# Designing a minibinder for a DUF4913 domain-containing protein

The target is a DUF4913 domain-containing protein, possibly just one domain of it.

Target sequence: MDWEEKSSSEGNEDVEEQPPAELVYANVAEFVTEMLAPMYRRQLDPAGRSNTFTWCAQWWRHDEAVSRLTGLWRAWENLRLDPATGLAVWWQNYADPTMRVLFEEKGPFHGCTPREHSPKGVPLTLEPPPEGLFD

Starting binder, 87 residues: SERRFLGISYSELKAKFRDPEIRAEMREVYLKVKDFLGMSEAEFEALVDRTPGIIEEADDPNELFAGFDSESERRLFFILALLARAQ

In silico complex, binder last:
């Protein structure tokens, strides 16, 4: 929803003035390029062989990966505000689980290699539910 | 050079890792996360001592993080760099 917020923000924001927190990265692509990929180093699987990690250099062509990495980025922007322990929480609860999913051989990047975007995933097969079940 | 990490220049980041007052704060943060990182105090001190040289030689974030020998070291560096940015 992008209409002019009616200035009816209620809550008395004037208890004390707090500027909004500024993001370190302008978007998920900056976050992945400037921080995540340089820091989260793995032996990448060019052909899906064992003992390596699956990745796609054109990660932005995978809607699930973009969604997961966007969530990871925004969690980082929030959690970094606690410099003592926020990043430990971010790694344990967000980064490592997210990257484990993305690195799975048959995960969101299945079929891709670091050199070639060749995804093999298909939409989940569905049957329609009985009428009225979710009314 | 205008190489930047976390929105600050490499020159500025290097200077912060040499600043005794900031290093004292780095140690306080290390003590809170040492069990998570699995790093000894000696490993922490060695990392902080090496970091200015690593920053000086790196041309981009890939080289910067490649200067550290383990995931634990890269994670600690990232935590300390974020602390340094806030100073």
């Amino acid at each position: 929803m992008d209409w002019e917020e009616k200035s009816s923000s209620e809550g008395n924001e004037d208890v004390e003035e707090q500027p909004p927190a500024e993001l370190v990265y302008a978007n998920v692509a900056e976050f992945v390029t400037e921080m995540l990929a340089p820091m989260y180093r793995r032996q990448l699987d060019p052909a899906g062989r064992s003992n390596t990690f699956t990745w796609c250099a054109q990660w932005w062509r995978h809607d699930e990966a973009v969604s997961r990495l966007t969530g990871l980025w925004r969690a980082w922007e929030n959690l970094r505000l606690d410099p003592a322990t926020g990043l430990a929480v971010w790694w344990q609860n967000y980064a490592d689980p997210t990257m484990r999913v993305l690195f799975e051989e048959k995960g969101p990047f299945h079929g891709c290699t670091p050199r070639e975007h060749s995804p093999k995933g298909v939409p989940l097969t569905l049957e329609p539910p009985p009428e009225g079940l979710f009314d | 050079s205008e190489r930047r990490f976390l929105g600050i220049s490499y020159s500025e980041l290097k200077a912060k890792f040499r600043d005794p007052e900031i290093r004292a704060e780095m140690r306080e943060v290390y003590l809170k996360v040492k069990d998570f990182l699995g790093m000894s105090e000696a490993e922490f001190e060695a990392l902080v001592d090496r970091t200015p040289g690593i920053i000086e030689e790196a041309d981009d974030p890939n080289e910067l993080f490649a200067g550290f020998d383990s995931e634990s070291e890269r994670r600690l560096f990232f935590i300390l760099a974020l602390l340094a940015r806030a100073q």

The target's site is largely helical. It includes nonpolar Met35, Pro38, Met39, Trp76, Leu87 and Trp91, along with charged Arg41, Arg42, Arg80 and Asp96. All structures and binding outcomes here are computed, not measured. Each variant is made from, and compared with, the best design so far, called the parent.

## 1. P61N

Q: Pro61, in binder helix 4, rests against target Pro38. Is P61N predicted to be good or bad for binding?

A: Neither, so the parent stays. Asn61 keeps that contact and hydrogen-bonds to the backbone of target Glu34, perhaps merely replacing a bond to water.

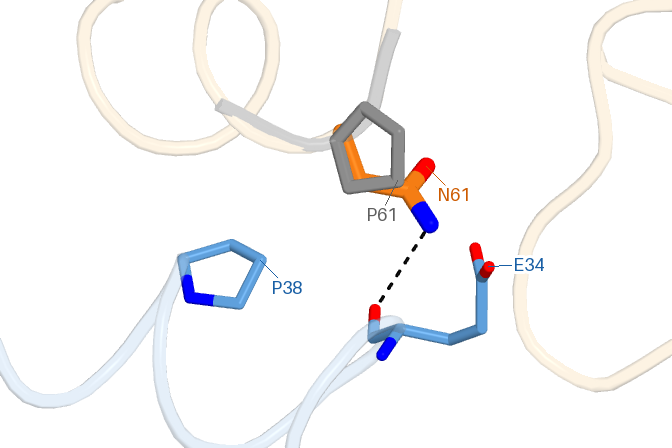
P61N beside target Glu34 and Pro38, with the old side chain gray, the new one orange and target residues blue. Dashes in these pictures mark polar contacts in a single prediction; the text counts only contacts that most of the models share.

## 2. F65E

Q: Phe65, in binder helix 4, lies against target Pro38 and Met39. A colleague expects F65E to weaken binding. Does the prediction agree?

A: Yes, by a wide margin. No reliable pose emerges, plausibly because a charged carboxylate suits this nonpolar patch poorly.

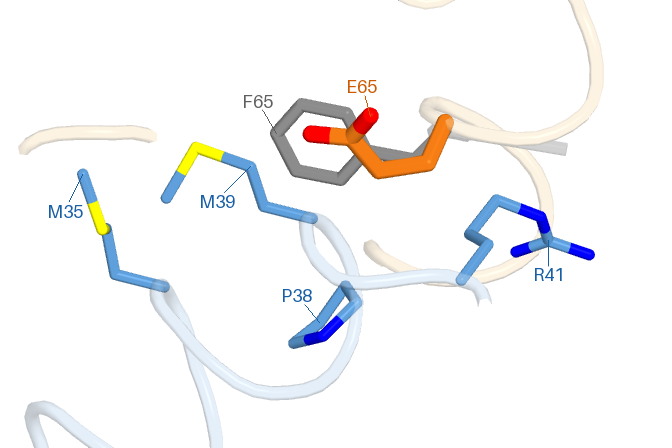
F65E with target Met35, Pro38, Met39 and Arg41.

## 3. F36Y and R75Y

Q: Phe36, in binder helix 2, touches target Ala88, Trp91 and Gln92. Arg75, in binder helix 5, meets target Trp91 and forms a salt bridge with Asp96, close to the like-charged Arg42. Do F36Y and R75Y together tighten predicted binding?

A: No, it is far weaker, and the binder cannot be placed with confidence. Losing the salt bridge may matter, but either change could be responsible.

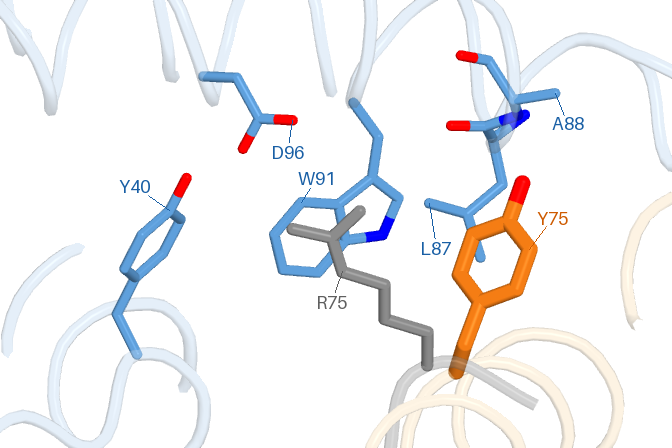
R75Y with target Tyr40, Leu87, Ala88, Trp91 and Asp96.

## 4. R75W

Q: R75W alone replaces the binder's partner for target Asp96 with a large aromatic side chain. Good or bad for modelled binding?

A: Very bad, with no dependable pose. Tryptophan might pack against target Trp91, but it offers the aspartate no positive charge.

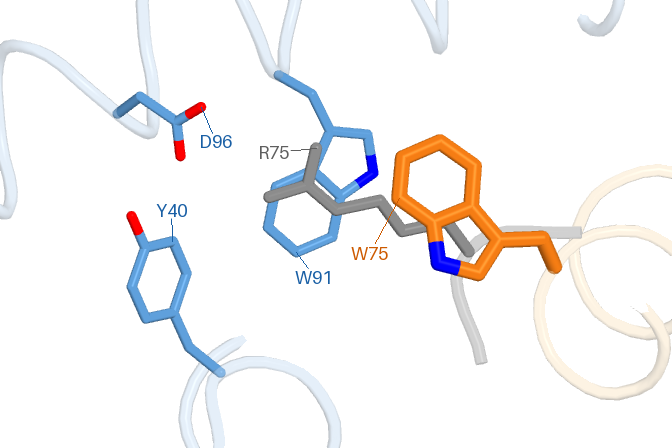
R75W with target Tyr40, Trp91 and Asp96.

## 5. R75M

Q: R75M keeps a long, flexible binder side chain where arginine meets target Trp91 and Asp96. Is my colleague right to expect poorer binding?

A: Yes, predicted binding is far poorer, and the pose is again uncertain. Methionine is slender, so the missing charge looks a likelier cause than excess bulk.

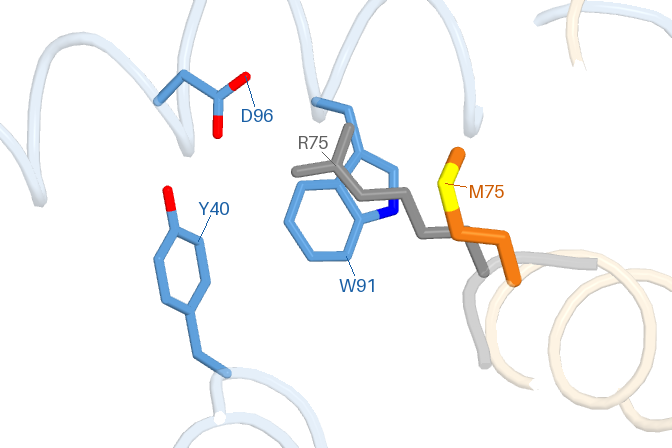
R75M with target Tyr40, Trp91 and Asp96.

## 6. F78L

Q: Phe78, in binder helix 5, sits among target Met35, Met39, Trp76, Leu87 and Trp91. Is the F78L variant predicted to bind more tightly?

A: Yes, much more tightly, and it becomes the parent. Leu78 keeps all those neighbors except Trp76. This hydrophobic pocket may accommodate an aliphatic chain more easily than a rigid ring.

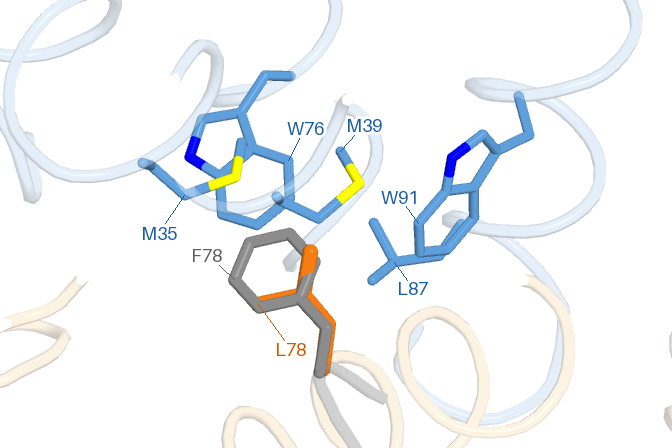
F78L among target Met35, Met39, Trp76, Leu87 and Trp91.

## 7. L82I

Q: One turn along, binder Leu82 contacts target Trp76, Arg80 and Leu87. Does L82I help or harm computed binding?

A: Neither, and it is not kept. Ile82 has the same partners, while binder Arg85 gains contact with target Val24. The two isomers apparently fill this space comparably.

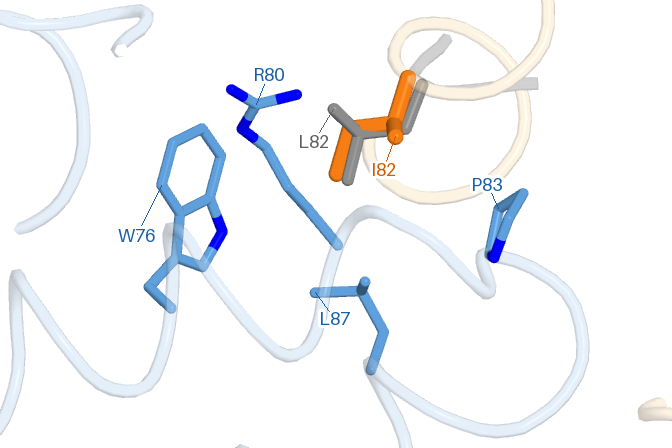
L82I with target Trp76, Arg80, Pro83 and Leu87.

## 8. N62R

Q: Asn62, in binder helix 4, touches target Pro38. Would you share a colleague's suspicion that N62R weakens binding?

A: The prediction bears it out. Arg62 reaches target Thr33 and Glu34 as well as Pro38, but binder Pro61 loses its contact with that proline. The longer side chain may shift how the helix sits.

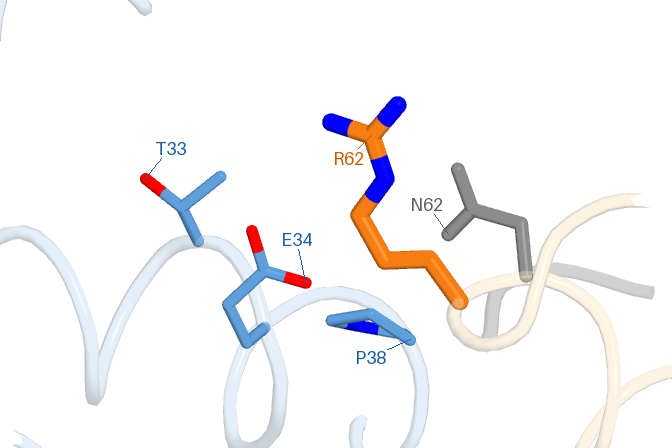
N62R with target Thr33, Glu34 and Pro38, the old binder overlaid on the new pose.

## 9. I79M and L83N

Q: In binder helix 5, Ile79 contacts target Leu87 and Trp91, while binder Leu83 only grazes target Pro83. Do I79M and L83N strengthen modelled binding?

A: No, it is essentially unchanged, and the parent stays. Met79 trades target Trp91 for Pro83, which binder Asn83 also contacts. The changes could each be neutral or could offset one another.

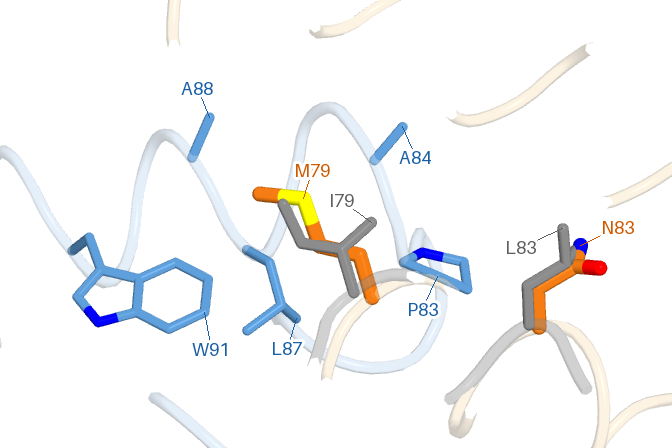
I79M and L83N with target Pro83, Ala84, Leu87, Ala88 and Trp91.

## 10. L78M

Q: Binder Leu78 nestles among target Met35, Met39, Leu87 and Trp91. Is L78M good or bad for predicted binding?

A: Neither, so leucine remains. Met78 meets the same residues, suggesting that either nonaromatic, hydrophobic chain suits the pocket.

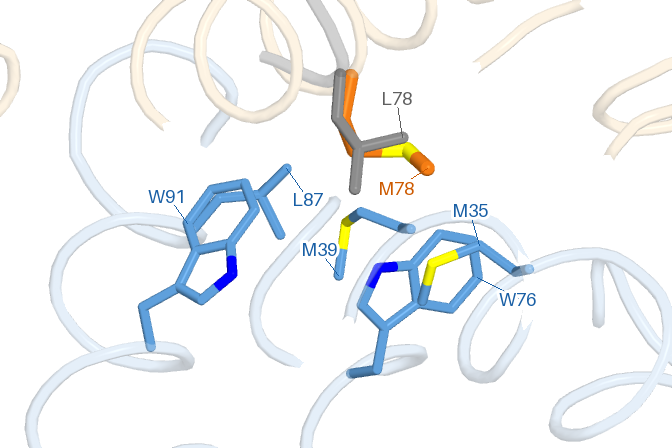
L78M among target Met35, Met39, Trp76, Leu87 and Trp91.

## 11. P61M

Q: In this parent, binder Pro61 touches target Glu34 and Pro38. Does the P61M variant bind more poorly, as my colleague expects?

A: Yes, far more poorly in the prediction. Met61 retains only Pro38. Since asparagine is tolerated in the earlier parent, methionine's length or the lost Glu34 contact seems a likelier cause than removing proline's ring.

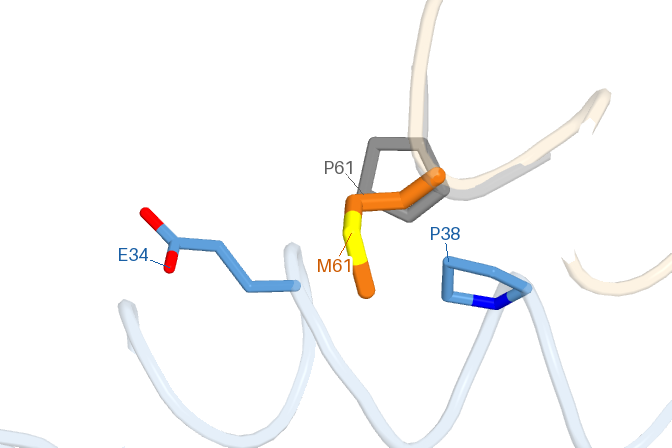
P61M beside target Glu34 and Pro38.

## 12. A86Q

Q: Ala86, near the end of binder helix 5, makes no consistent contact with the target. Is binding predicted to tighten with A86Q?

A: Yes, and this variant becomes the parent. Gln86 hydrogen-bonds to the backbone of target Arg80 and Leu81 and lies against Pro83. The amide's reach probably explains the gain, although binder Leu78 loses contact with target Leu87.

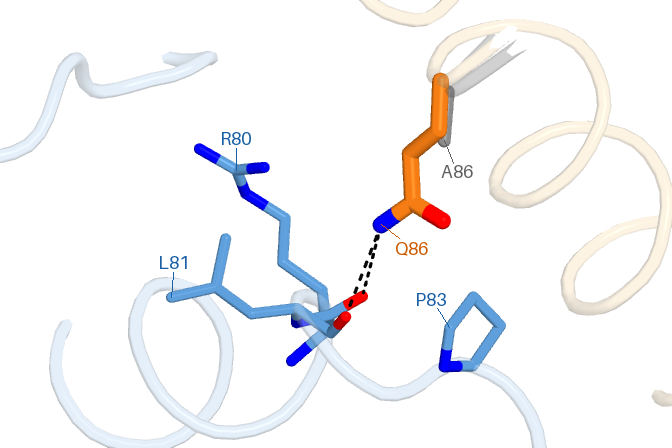
A86Q with target Arg80, Leu81 and Pro83.

## 13. L6Y

Q: Leu6, in a binder loop, leans on target Trp76. Good or bad for computed binding: L6Y?

A: Very bad. Tyr6 adds target Val24, Tyr25 and Met35 as neighbors, while binder Leu82 loses target Pro83. The larger ring may disturb the fit nearby, so more contacts need not mean a better interface.

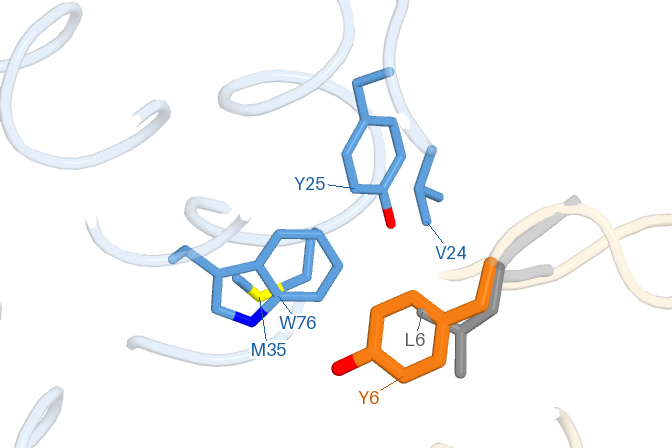
L6Y with target Val24, Tyr25, Met35 and Trp76.

## 14. R75H

Q: Binder Arg75 still lies against target Trp91 and pairs with Asp96. My colleague thinks R75H weakens binding. What would you expect?

A: Predicted binding is indeed much weaker. His75 touches target Met39 and Trp91 but forms no salt bridge, and binder Phe36 and Leu78 both lose contact with that tryptophan. Histidine is shorter and mostly uncharged, so like the other replacements it probably cannot satisfy target Asp96.

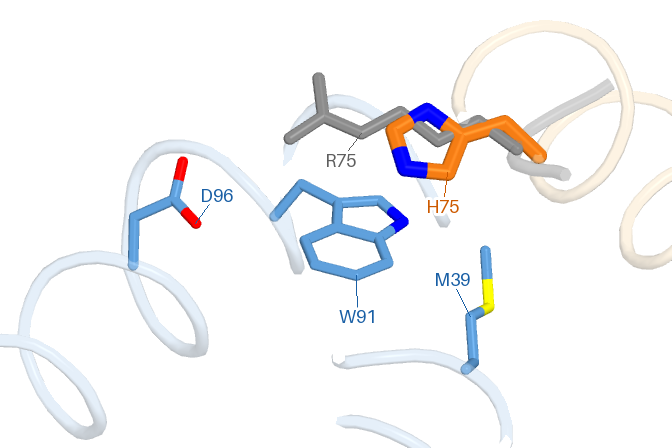
R75H with target Met39, Trp91 and Asp96.

## 15. I79M and L82V

Q: Binder Ile79 now touches target Pro83, Leu87 and Trp91, and binder Leu82 touches target Trp76, Arg80, Pro83 and Leu87. Do I79M and L82V tighten modelled binding?

A: Yes, and both are carried forward. Met79 adds target Ala88, Val82 gives up target Trp76, and binder Gln86 loses its hydrogen bond to target Arg80. A longer chain beside a shorter one may match the surface better, though neither change can be credited alone.

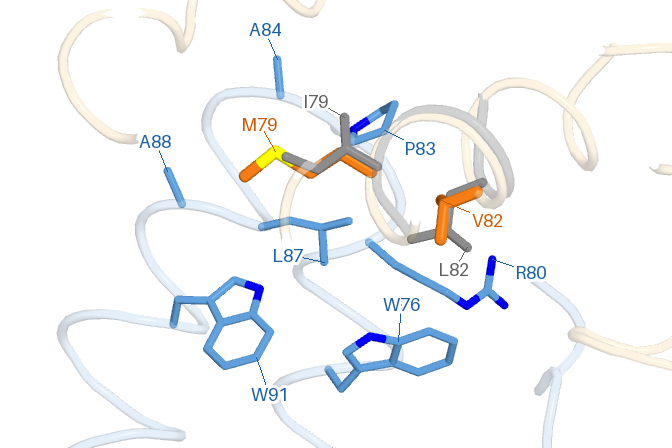
I79M and L82V with target Trp76, Arg80, Pro83, Leu87, Ala88 and Trp91.

## 16. R85W

Q: Arg85, in binder helix 5, touches target Val24 and sits near the similarly positive target Arg80. Is R85W predicted to be good or bad for binding?

A: Bad, so arginine stays. Trp85 contacts both residues, and binder Gln86 regains its bond to the backbone of target Arg80. These contacts do not explain the decline.

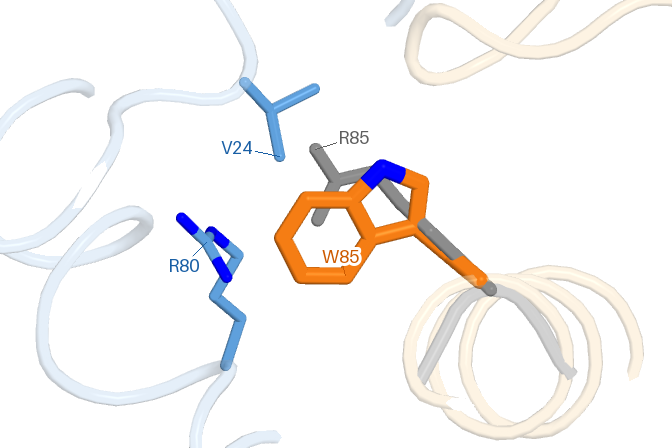
R85W beside target Val24 and Arg80.

## 17. M79Q

Q: Binder Met79 spans target Pro83, Leu87, Ala88 and Trp91. Is a colleague right to expect weaker binding from M79Q?

A: Yes, it is predicted to be far weaker. Gln79 hydrogen-bonds to the backbone of target Ala84 but keeps only Leu87 of its former partners. Binder Lys32 and Val33 also lose contact with target Ala84. A polar amide seems a poor exchange for hydrophobic packing here.

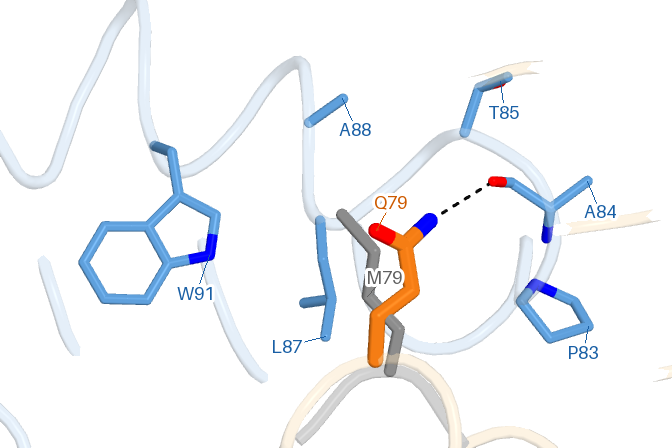
M79Q with target Pro83, Ala84, Leu87, Ala88 and Trp91.

## What this target wants from a binder

The best design is variant 15, which carries F78L, I79M, L82V and A86Q. It has a confidently modelled interface and is predicted to bind far better than the start.

Final sequence: SERRFLGISYSELKAKFRDPEIRAEMREVYLKVKDFLGMSEAEFEALVDRTPGIIEEADDPNELFAGFDSESERRLFLMLAVLARQQ

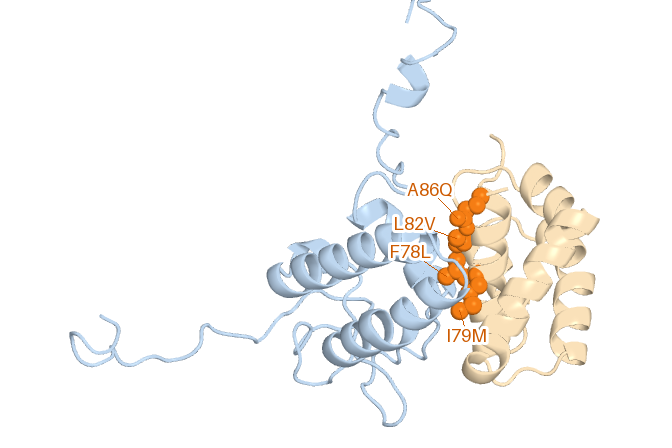
The final complex, with the target pale blue, the binder pale orange and side chains that differ from the start as orange spheres.

Binder helix 5 carries much of the interface. The predictions favor arginine at binder position 75, paired with target Asp96, and leucine or methionine at 78, facing target Met35 and Trp91. They also favor binder Met79 together with Val82 over target Pro83 and Leu87, and binder Gln86 reaching the backbone of target Leu81. On binder helix 4, they support keeping Phe65 against target Pro38 and Met39, with compact proline or asparagine at 61.

The same predictions argue against replacing binder Arg75 with an uncharged residue, or putting glutamate at 65 or glutamine at 79, where the target surface is nonpolar. Added bulk also calls for caution: Tyr6, Met61, Arg62, Phe78 and Trp85 in the binder each fare worse than a smaller alternative.